# Mutational analysis of a nanobody against Cas_VVA1548

The target is the putative CRISPR-associated protein Cas_VVA1548 from Methanomicrobiales.

Target sequence: MREMIYLVTRHNGAIEWLRAKGYDGMAEPHLERDQIAGGNLYIGVLPIPMVKEILDAGSRFFLLVLPDLASGQRGQEMTPEEMDRAGAHLLEVKRIEMVPVDS

Starting nanobody, numbered sequentially along the chain: QVQLVESGGALVQPGGSLRLSCAASGFTDPILADRWYRQAPGKEREWVAGINVKVDFASYEDSVKGRFTISRDDARNTVYLQMNSLKPEDTAVYYCAKLVELSSGGTYLYWGQGTQVTVSS

Here is the predicted structure of the unmutated complex.
């Protein structure tokens, strides 16, 4: 069975950038925890607990990284070209291990 | 020379099925994605389905999800679109496309010539 790609970001420039890199997927800017299913690929930016749920469900997650986003660009839509110049790239999160702090 | 050739377009009744094929030859750059687009008369070309080659994951436009399946046969260098439960609104010229990564670091989208699908009673 072929899995699905979900683009989990609210940033339109990131969606365009991902599609320009060949990642064609459903945009889910408001992914809810009950929508997480196994066998899929989720790409974008999510809270760590949601990423762990994705991995625990048997899905893959690619983190979109912008290592040197200038402070003046926060909250502004970036073009795919601007994202490339900002050093945009993907990292696959293979595993998240979390333990309770208070035991 | 790079070549993409679609085949399999036909006239079918609503509810019918078709399988489109896209044969590729001459590609030397890395393939990033295989895609299908369609263009109905008087409308803009729209994306229908795609496979990311690196991760081998598929995606679909909402109106075809569950009815269409994109697949690859690497041995035949061919991409398919299986279309089931066809509706009159699926009538269009269907194009395959390949997104490649150029050595210069950019990307380029190659297009096929198109194959006509007509869904009519």
């Amino acid at each position: 069975m072929r899995e699905m790609i979900y683009l989990v970001t609210r940033h339109n420039g990131a969606i365009e950038w991902l599609r320009a890199k060949g990642y064609d997927g459903m945009a889910e800017p408001h992914l809810e925890r009950d929508q997480i299913a196994g066998g899929n690929l989720y790409i974008g930016v999510l809270p760590i607990p949601m990423v762990k749920e994705i991995l625990d469900a048997g899905s893959r997650f690619f983190l979109l990284v912008l290592p040197d986003l200038a402070s003046g660009q926060r909250g502004q839509e970036m073009t795919p070209e601007e994202m490339d110049r900002a050093g945009a790239h993907l990292l696959e999160v293979k595993r998240i291990e979390m333990v309770p702090v208070d035991s | 020379q790079v070549q993409l050739v679609e085949s399999g377009g036909a006239l079918v009744q609503p509810g019918g099925s078709l399988r489109l094929s896209c044969a590729a030859s001459g590609f030397t750059d890395p393939i990033l994605a295989d895609r299908w687009y369609r263009q109905a008369p008087g409308k803009e070309r729209e994306w229908v389905a795609g496979i990311n080659v690196k991760v081998d994951f598929a995606s679909y436009e909402d109106s075809v999800k569950g009815r269409f399946t994109i697949s690859r046969d690497d041995a035949r260098n061919t991409v398919y679109l299986q279309m089931n439960s066809l509706k009159p609104e699926d009538t269009a010229v269907y194009y395959c496309a390949k997104l490649v990564e150029l050595s210069s670091g950019g990307t380029y989208l190659y297009w096929g010539q198109g194959t006509q699908v007509t869904v009519s009673s």

All structures and effects on binding described here are inferred by computation, and none is measured.

## 1. Threonine 107 to alanine

Mutating threonine 107 to alanine in CDR3 sends computed binding sharply down. Thr107 only grazes the target's Ala20, yet the alanine mutant cannot be placed reliably on the target. So light a contact does not explain so large a loss. The starting nanobody remains the template, the best design so far, from which the next mutant is made.

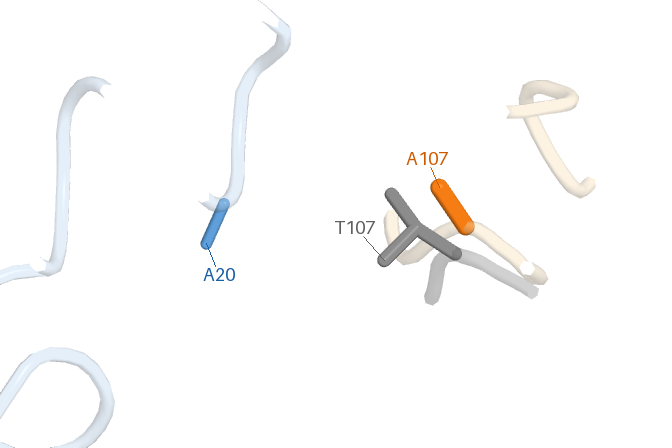
Threonine 107 (gray) to alanine (orange), overlaid on the template's pose beside target Ala20 (blue). These views use one predicted model apiece and draw its polar contacts as dashes; the text follows the consensus of the predictions, so the two can differ.

## 2. Arginine 35 to serine and glycine 50 to arginine

Arginine 35 to serine in CDR1, with glycine 50 to arginine in CDR2, greatly underperforms the template in silico. Arg35 forms a salt bridge with target Asp24 and a hydrogen bond to the backbone of target Arg19, while Gly50 lies just against Asp24. The mutant has no dependable pose. The new arginine apparently cannot replace the old one, although the two mutations' effects cannot be separated.

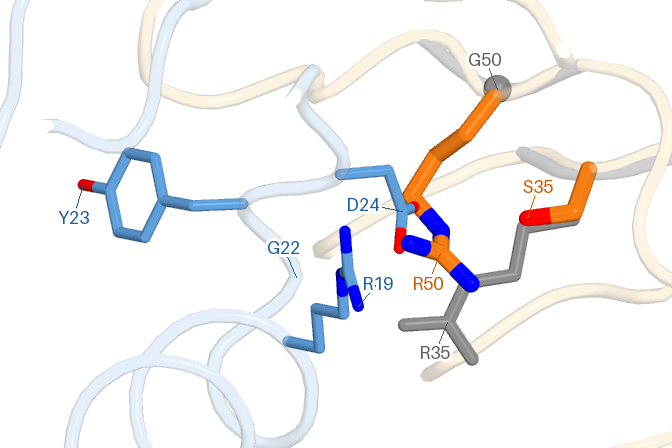
Arginine 35 to serine and glycine 50 to arginine, overlaid on the template's pose with target Arg19, Gly22, Tyr23 and Asp24.

## 3. Glycine 106 to serine

With glycine 106 to serine in CDR3, computed binding goes up. Neither residue keeps a stable contact with the target, so the contacts leave the gain unexplained. Serine allows fewer backbone conformations than glycine and may steady the loop. This mutant becomes the template.

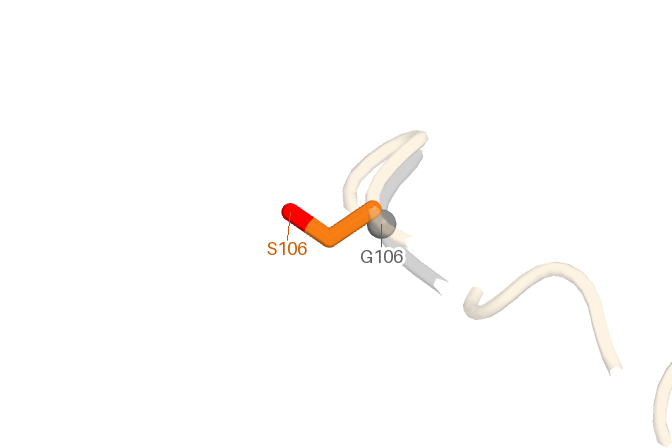
Glycine 106 to serine, with no target residue near enough to draw.

## 4. Phenylalanine 57 to glutamine

The mutant carrying phenylalanine 57 to glutamine in CDR2 is far inferior by the score. The ring rests against target Glu3, Ile5, Asn40, Leu41 and Arg60, whereas the glutamine mutant finds no convincing position. A polar amide is probably a poor partner for the hydrophobic Ile5 and Leu41, both on target strands.

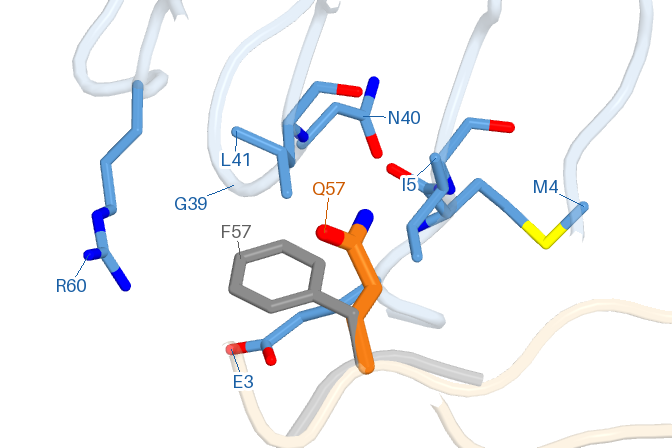
Phenylalanine 57 to glutamine, overlaid on the template's pose near target Glu3, Ile5, Asn40, Leu41 and Arg60.

## 5. Leucine 99 to tryptophan

Leucine 99 to tryptophan in CDR3 brings computed binding down steeply. Leu99 brushes target Arg19, Ala20, Lys21 and Gly22, where a helix gives way to a loop. With tryptophan the arrangement of the complex becomes uncertain, perhaps because the bulky indole has no room against the helix end.

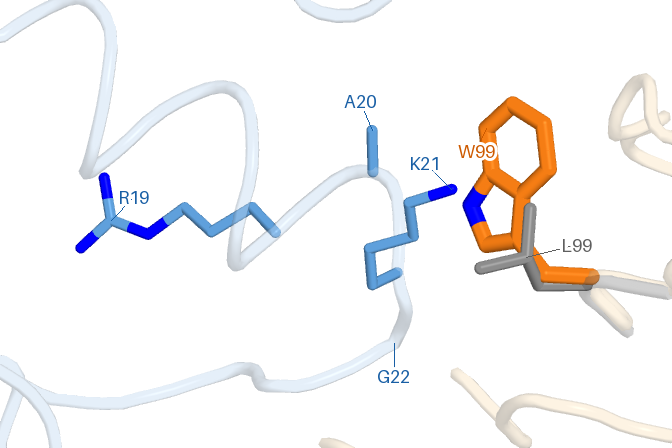
Leucine 99 to tryptophan, overlaid on the template's pose beside target Arg19 through Gly22.

## 6. Alanine 58 to threonine

Changing alanine 58 to threonine in CDR2 gives a mutant that underperforms by a wide margin in silico. In the template, Ala58 lies lightly along target Glu3, Met4 and Ile5; the mutant yields no trustworthy complex. A branched side chain may hinder the close approach of the nanobody's backbone to this target strand.

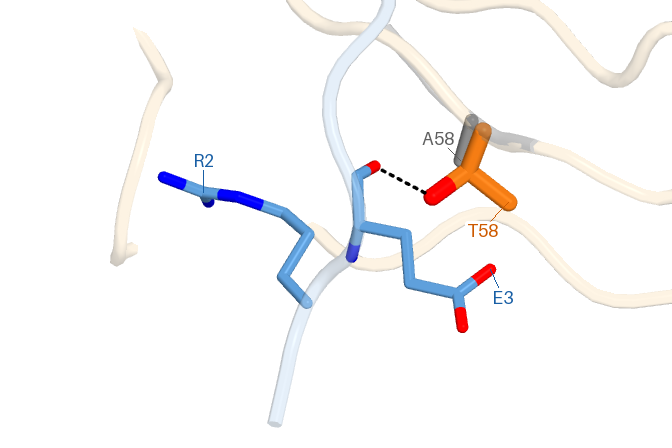
Alanine 58 to threonine, with target Arg2 and Glu3.

## 7. Alanine 33 to serine

Computed binding goes down on mutating alanine 33 to serine in CDR1. Serine keeps alanine's contact with target Gly22 and adds a hydrogen bond to target Asp24. Elsewhere, nanobody Ala58 gains a backbone hydrogen bond with target Ile5, while Phe57 loses contact with target Arg60. New hydrogen bonds need not bring a net gain, possibly because polar groups must shed water to form them.

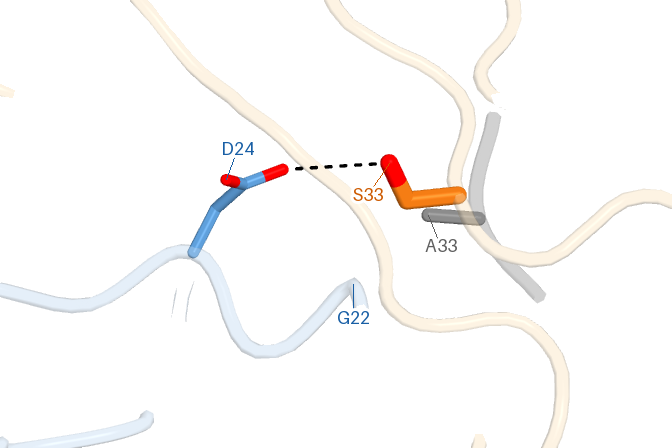
Alanine 33 to serine, with target Gly22 and Asp24.

## 8. Alanine 33 to arginine and asparagine 52 to methionine

The combination of alanine 33 to arginine in CDR1 and asparagine 52 to methionine in CDR2 is much inferior by the score. Both original residues sit against target Gly22, and Asn52 also hydrogen-bonds to its backbone and touches target Tyr23. No reliable pose emerges for the mutant. Methionine cannot reproduce that bond and arginine may crowd the loop, so either could be responsible.

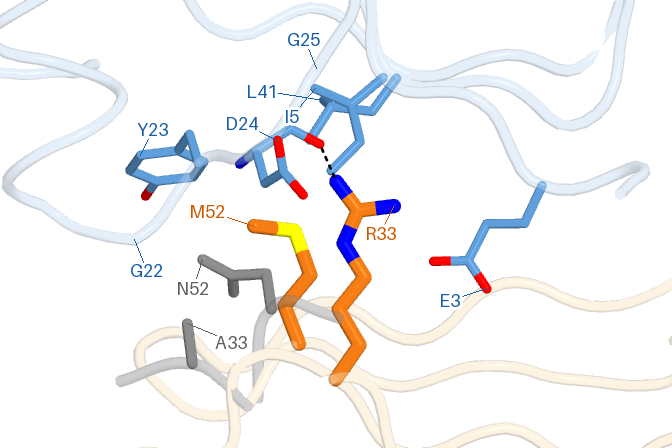
Alanine 33 to arginine and asparagine 52 to methionine, with target residues including Gly22, Tyr23 and Asp24.

## 9. Valine 55 to glutamate

Valine 55 to glutamate in CDR2 underperforms heavily in silico. Val55 nestles against target Tyr23, Leu41 and Phe62, but the mutant's placement is unresolved. The likely reason is the cost of burying a carboxylate against aromatic and aliphatic side chains.

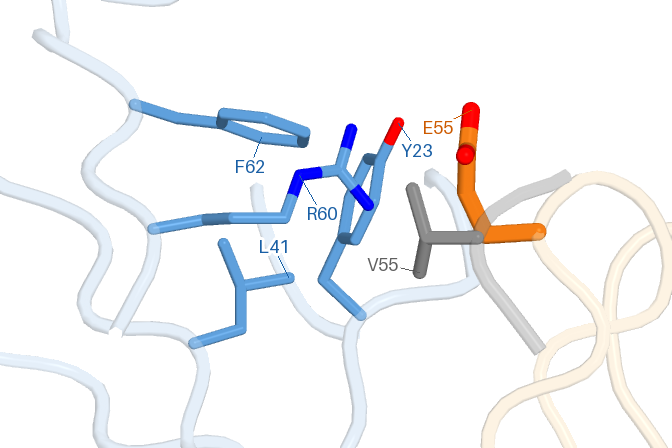
Valine 55 to glutamate, with target Tyr23, Leu41, Arg60 and Phe62.

## 10. Threonine 107 to methionine

After threonine 107 to methionine, computed binding goes far down. The faint contact with target Ala20 gives way to a complex that cannot be modelled with confidence. Since alanine and methionine both fare poorly, threonine's hydroxyl or branched shape may matter more than its slight contact suggests.

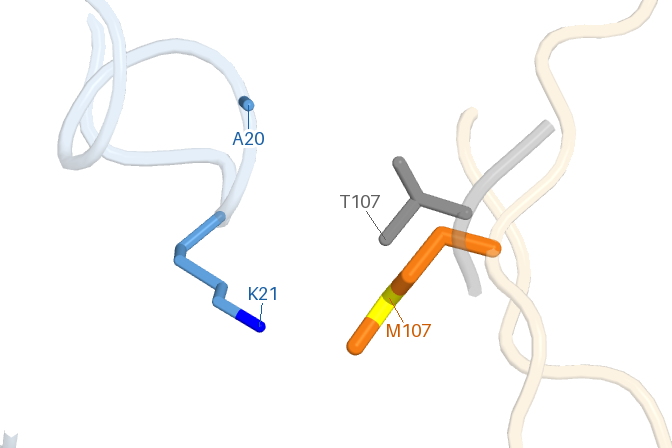
Threonine 107 to methionine, overlaid on the template's pose beside target Ala20 and Lys21.

## 11. Alanine 33 to leucine and phenylalanine 57 to leucine

Pairing alanine 33 to leucine with phenylalanine 57 to leucine makes a mutant far inferior by the score. In the template, Ala33 meets target Gly22 and Phe57 covers the patch around target Ile5 and Leu41; the mutant has no settled pose. Leucine may be too large at position 33 or the wrong shape at 57, and the pair does not distinguish these possibilities.

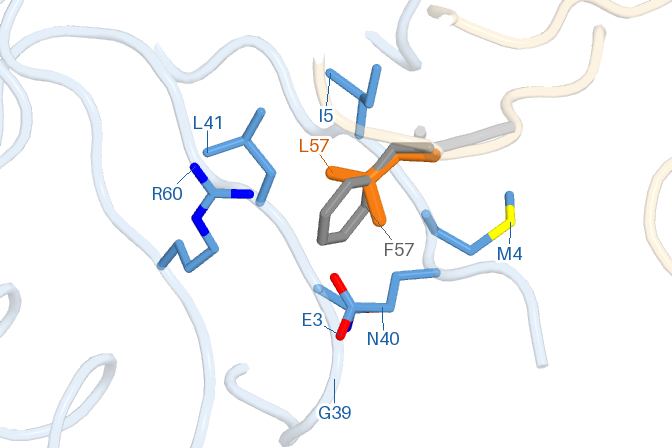
Phenylalanine 57 to leucine, with target residues including Glu3, Ile5, Leu41 and Arg60.

## 12. Leucine 99 to serine

The leucine 99 to serine mutant underperforms the template in silico. Leucine's glancing contacts with target Arg19 through Gly22 have no lasting replacement, and nanobody Phe57 also parts from target Arg60. Taken with the larger loss for tryptophan, this suggests that a medium-sized hydrophobic side chain suits the helix end.

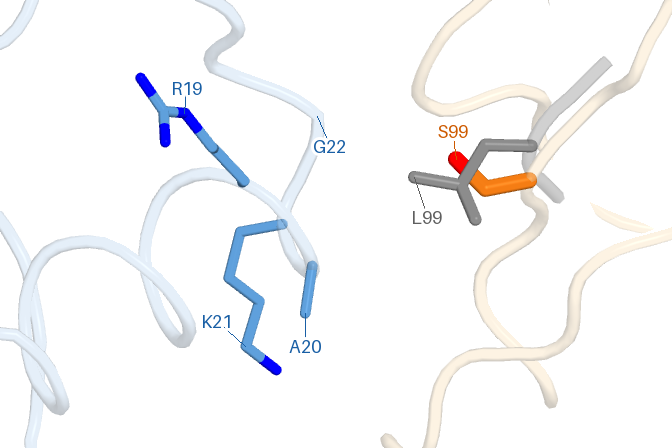
Leucine 99 to serine, with target Arg19, Ala20, Lys21 and Gly22.

## 13. Phenylalanine 57 to histidine

Phenylalanine 57 to histidine drives computed binding down a long way. Whereas phenylalanine covers target Ile5, Leu41 and their neighbours, histidine leaves the nanobody without a credible position. An aromatic ring alone seems insufficient, and the imidazole is probably too polar for this patch.

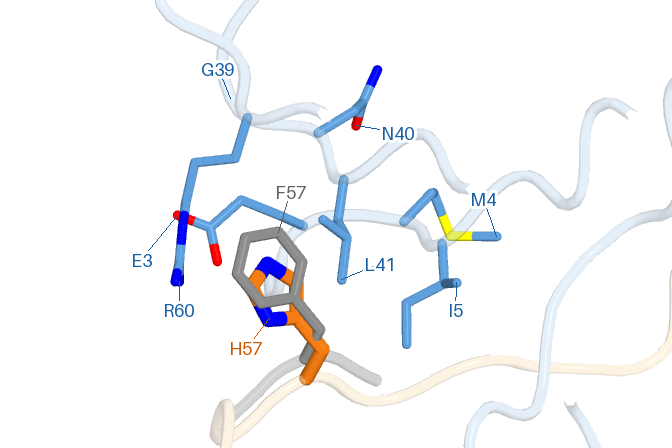
Phenylalanine 57 to histidine, with target residues including Glu3, Ile5, Asn40 and Leu41.

## 14. Leucine 32 to serine

With leucine 32 to serine in CDR1, the nanobody is inferior by the score. Both residues make only marginal contact with target Lys21, although nanobody Phe57 again loses target Arg60. The local contacts do not account for the decline; leucine may help support the conformation of CDR1.

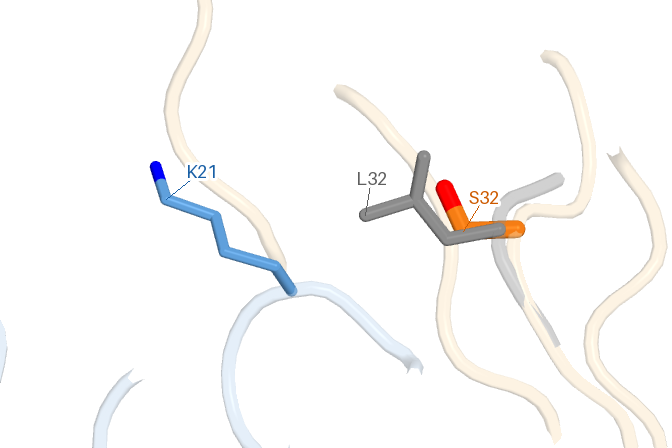
Leucine 32 to serine, with target Lys21.

## 15. Valine 55 to isoleucine and serine 59 to aspartate

Two CDR2 mutations together, valine 55 to isoleucine and serine 59 to aspartate, severely underperform in silico. Val55 fits against target Tyr23, Leu41 and Phe62, and Ser59 hydrogen-bonds to the backbone of target Asp24. The mutant cannot be positioned with any certainty. Aspartate may repel Asp24, or isoleucine may overfill the valine's site, but neither mutation is tested alone.

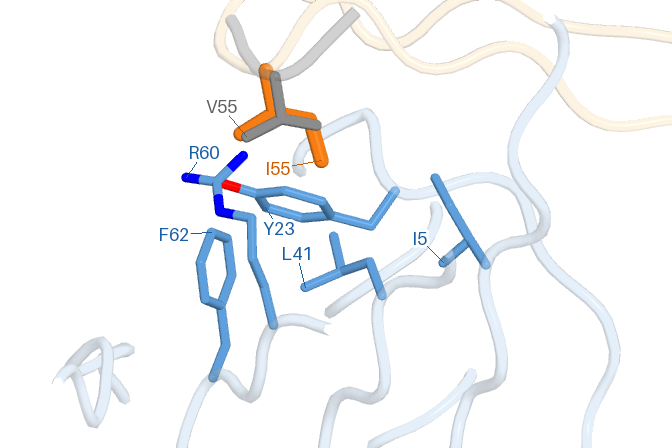
Valine 55 to isoleucine, with target Ile5, Tyr23, Leu41, Arg60 and Phe62.

## 16. Phenylalanine 57 to arginine

Computed binding goes down drastically with phenylalanine 57 to arginine. No well-defined complex replaces the one in which the ring touches target Ile5, Leu41 and Arg60. Although target Glu3 offers an opposite charge, arginine probably suits the hydrophobic surface as poorly as glutamine and histidine do, and Arg60 may repel it.

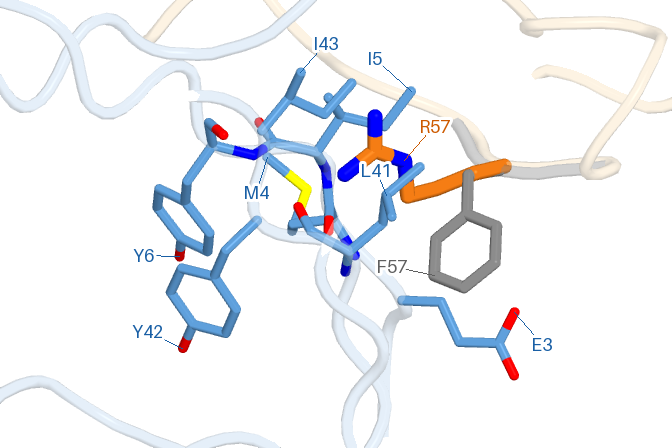
Phenylalanine 57 to arginine, overlaid on the template's pose near target Glu3, Met4, Ile5 and Leu41.

## 17. Isoleucine 51 to tyrosine and leucine 109 to glutamine

Isoleucine 51 to tyrosine in CDR2, with leucine 109 to glutamine in CDR3, is superior by the score. Neither position holds a persistent target contact in template or mutant, but framework Asp62 now rests against target Met26. The benefit is probably indirect and cannot be assigned to either mutation. Both join Ser106 in the template.

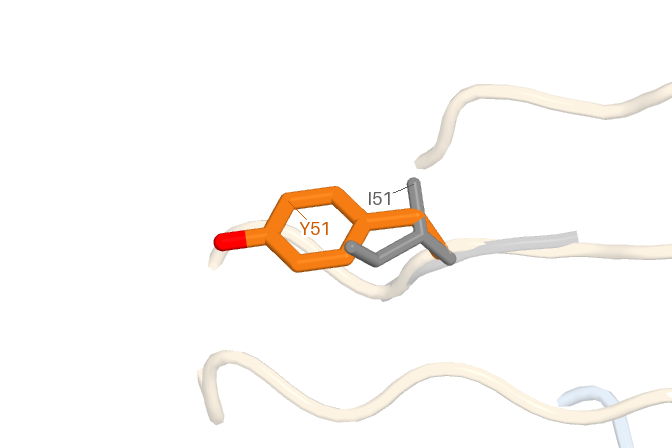
Isoleucine 51 to tyrosine, with no target residue near enough to draw.

## 18. Phenylalanine 57 to isoleucine

The phenylalanine 57 to isoleucine mutant outperforms the template in silico. Isoleucine keeps the contacts with target Glu3, Ile5 and Leu41 and exchanges Asn40 for Met4. Nanobody Ser59 gains packing against target Asp24 while losing a hydrogen bond to the backbone of target Ile5, and Leu99 settles against target Lys21.

The site thus appears to need hydrophobicity rather than a ring. Isoleucine's β-branching may also favor an extended backbone beside the target strand. Leucine's poor result does not contradict this, since it comes with a second mutation. Ile57 is retained.

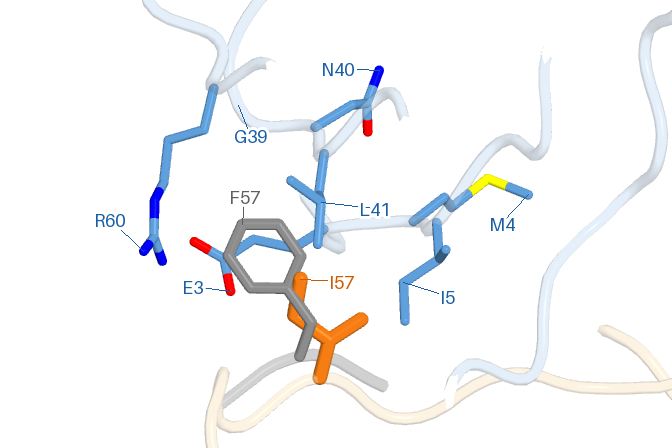
Phenylalanine 57 to isoleucine, with target residues including Glu3, Met4, Ile5, Asn40 and Leu41.

## The resulting design and what the predictions favor

The best design is mutant 18, which carries isoleucine 51 to tyrosine, phenylalanine 57 to isoleucine, glycine 106 to serine and leucine 109 to glutamine. It is far superior to the starting nanobody by the score, and its interface is predicted with confidence.

Final sequence: QVQLVESGGALVQPGGSLRLSCAASGFTDPILADRWYRQAPGKEREWVAGYNVKVDIASYEDSVKGRFTISRDDARNTVYLQMNSLKPEDTAVYYCAKLVELSSGSTYQYWGQGTQVTVSS

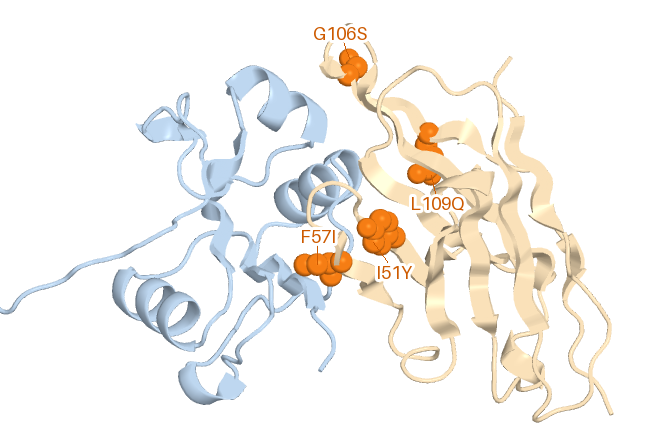
The whole final complex, with the target pale blue, the nanobody pale orange and the side chains that differ from the start as orange spheres.

The predictions favor a binder that lays hydrophobic CDR2 side chains on the target's strands. Val55 covers target Leu41 and Phe62, while Ile57 covers target Glu3, Met4, Ile5 and Leu41. Isoleucine is preferred to phenylalanine at 57, and every polar or charged replacement tried at either position sharply lowers computed binding.

Beside this patch, the modelled interface is largely polar. Nanobody Arg35 forms a salt bridge with target Asp24, Trp47 lies against that residue, and Tyr60 hydrogen-bonds to target Arg2. Arg35, Asn52, Ser59 and Thr107 also hydrogen-bond to the target backbone at Arg19, Gly22, Asp24 and Ala20, respectively. The predictions favor keeping the positive charge at 35 and compact polar side chains at 52, 59 and 107, although 35, 52 and 59 are changed only in double mutants.

Around the target's helix end, they favor a small alanine at nanobody position 33 and leucines at 32 and 99. Serine is disfavored at all three, as is bulky tryptophan at 99, while next to the strand alanine is strongly preferred to threonine at 58. Finally, they favor Ser106 and the pair Tyr51 and Gln109, which show that predicted binding can also improve through residues with no lasting contact with the target.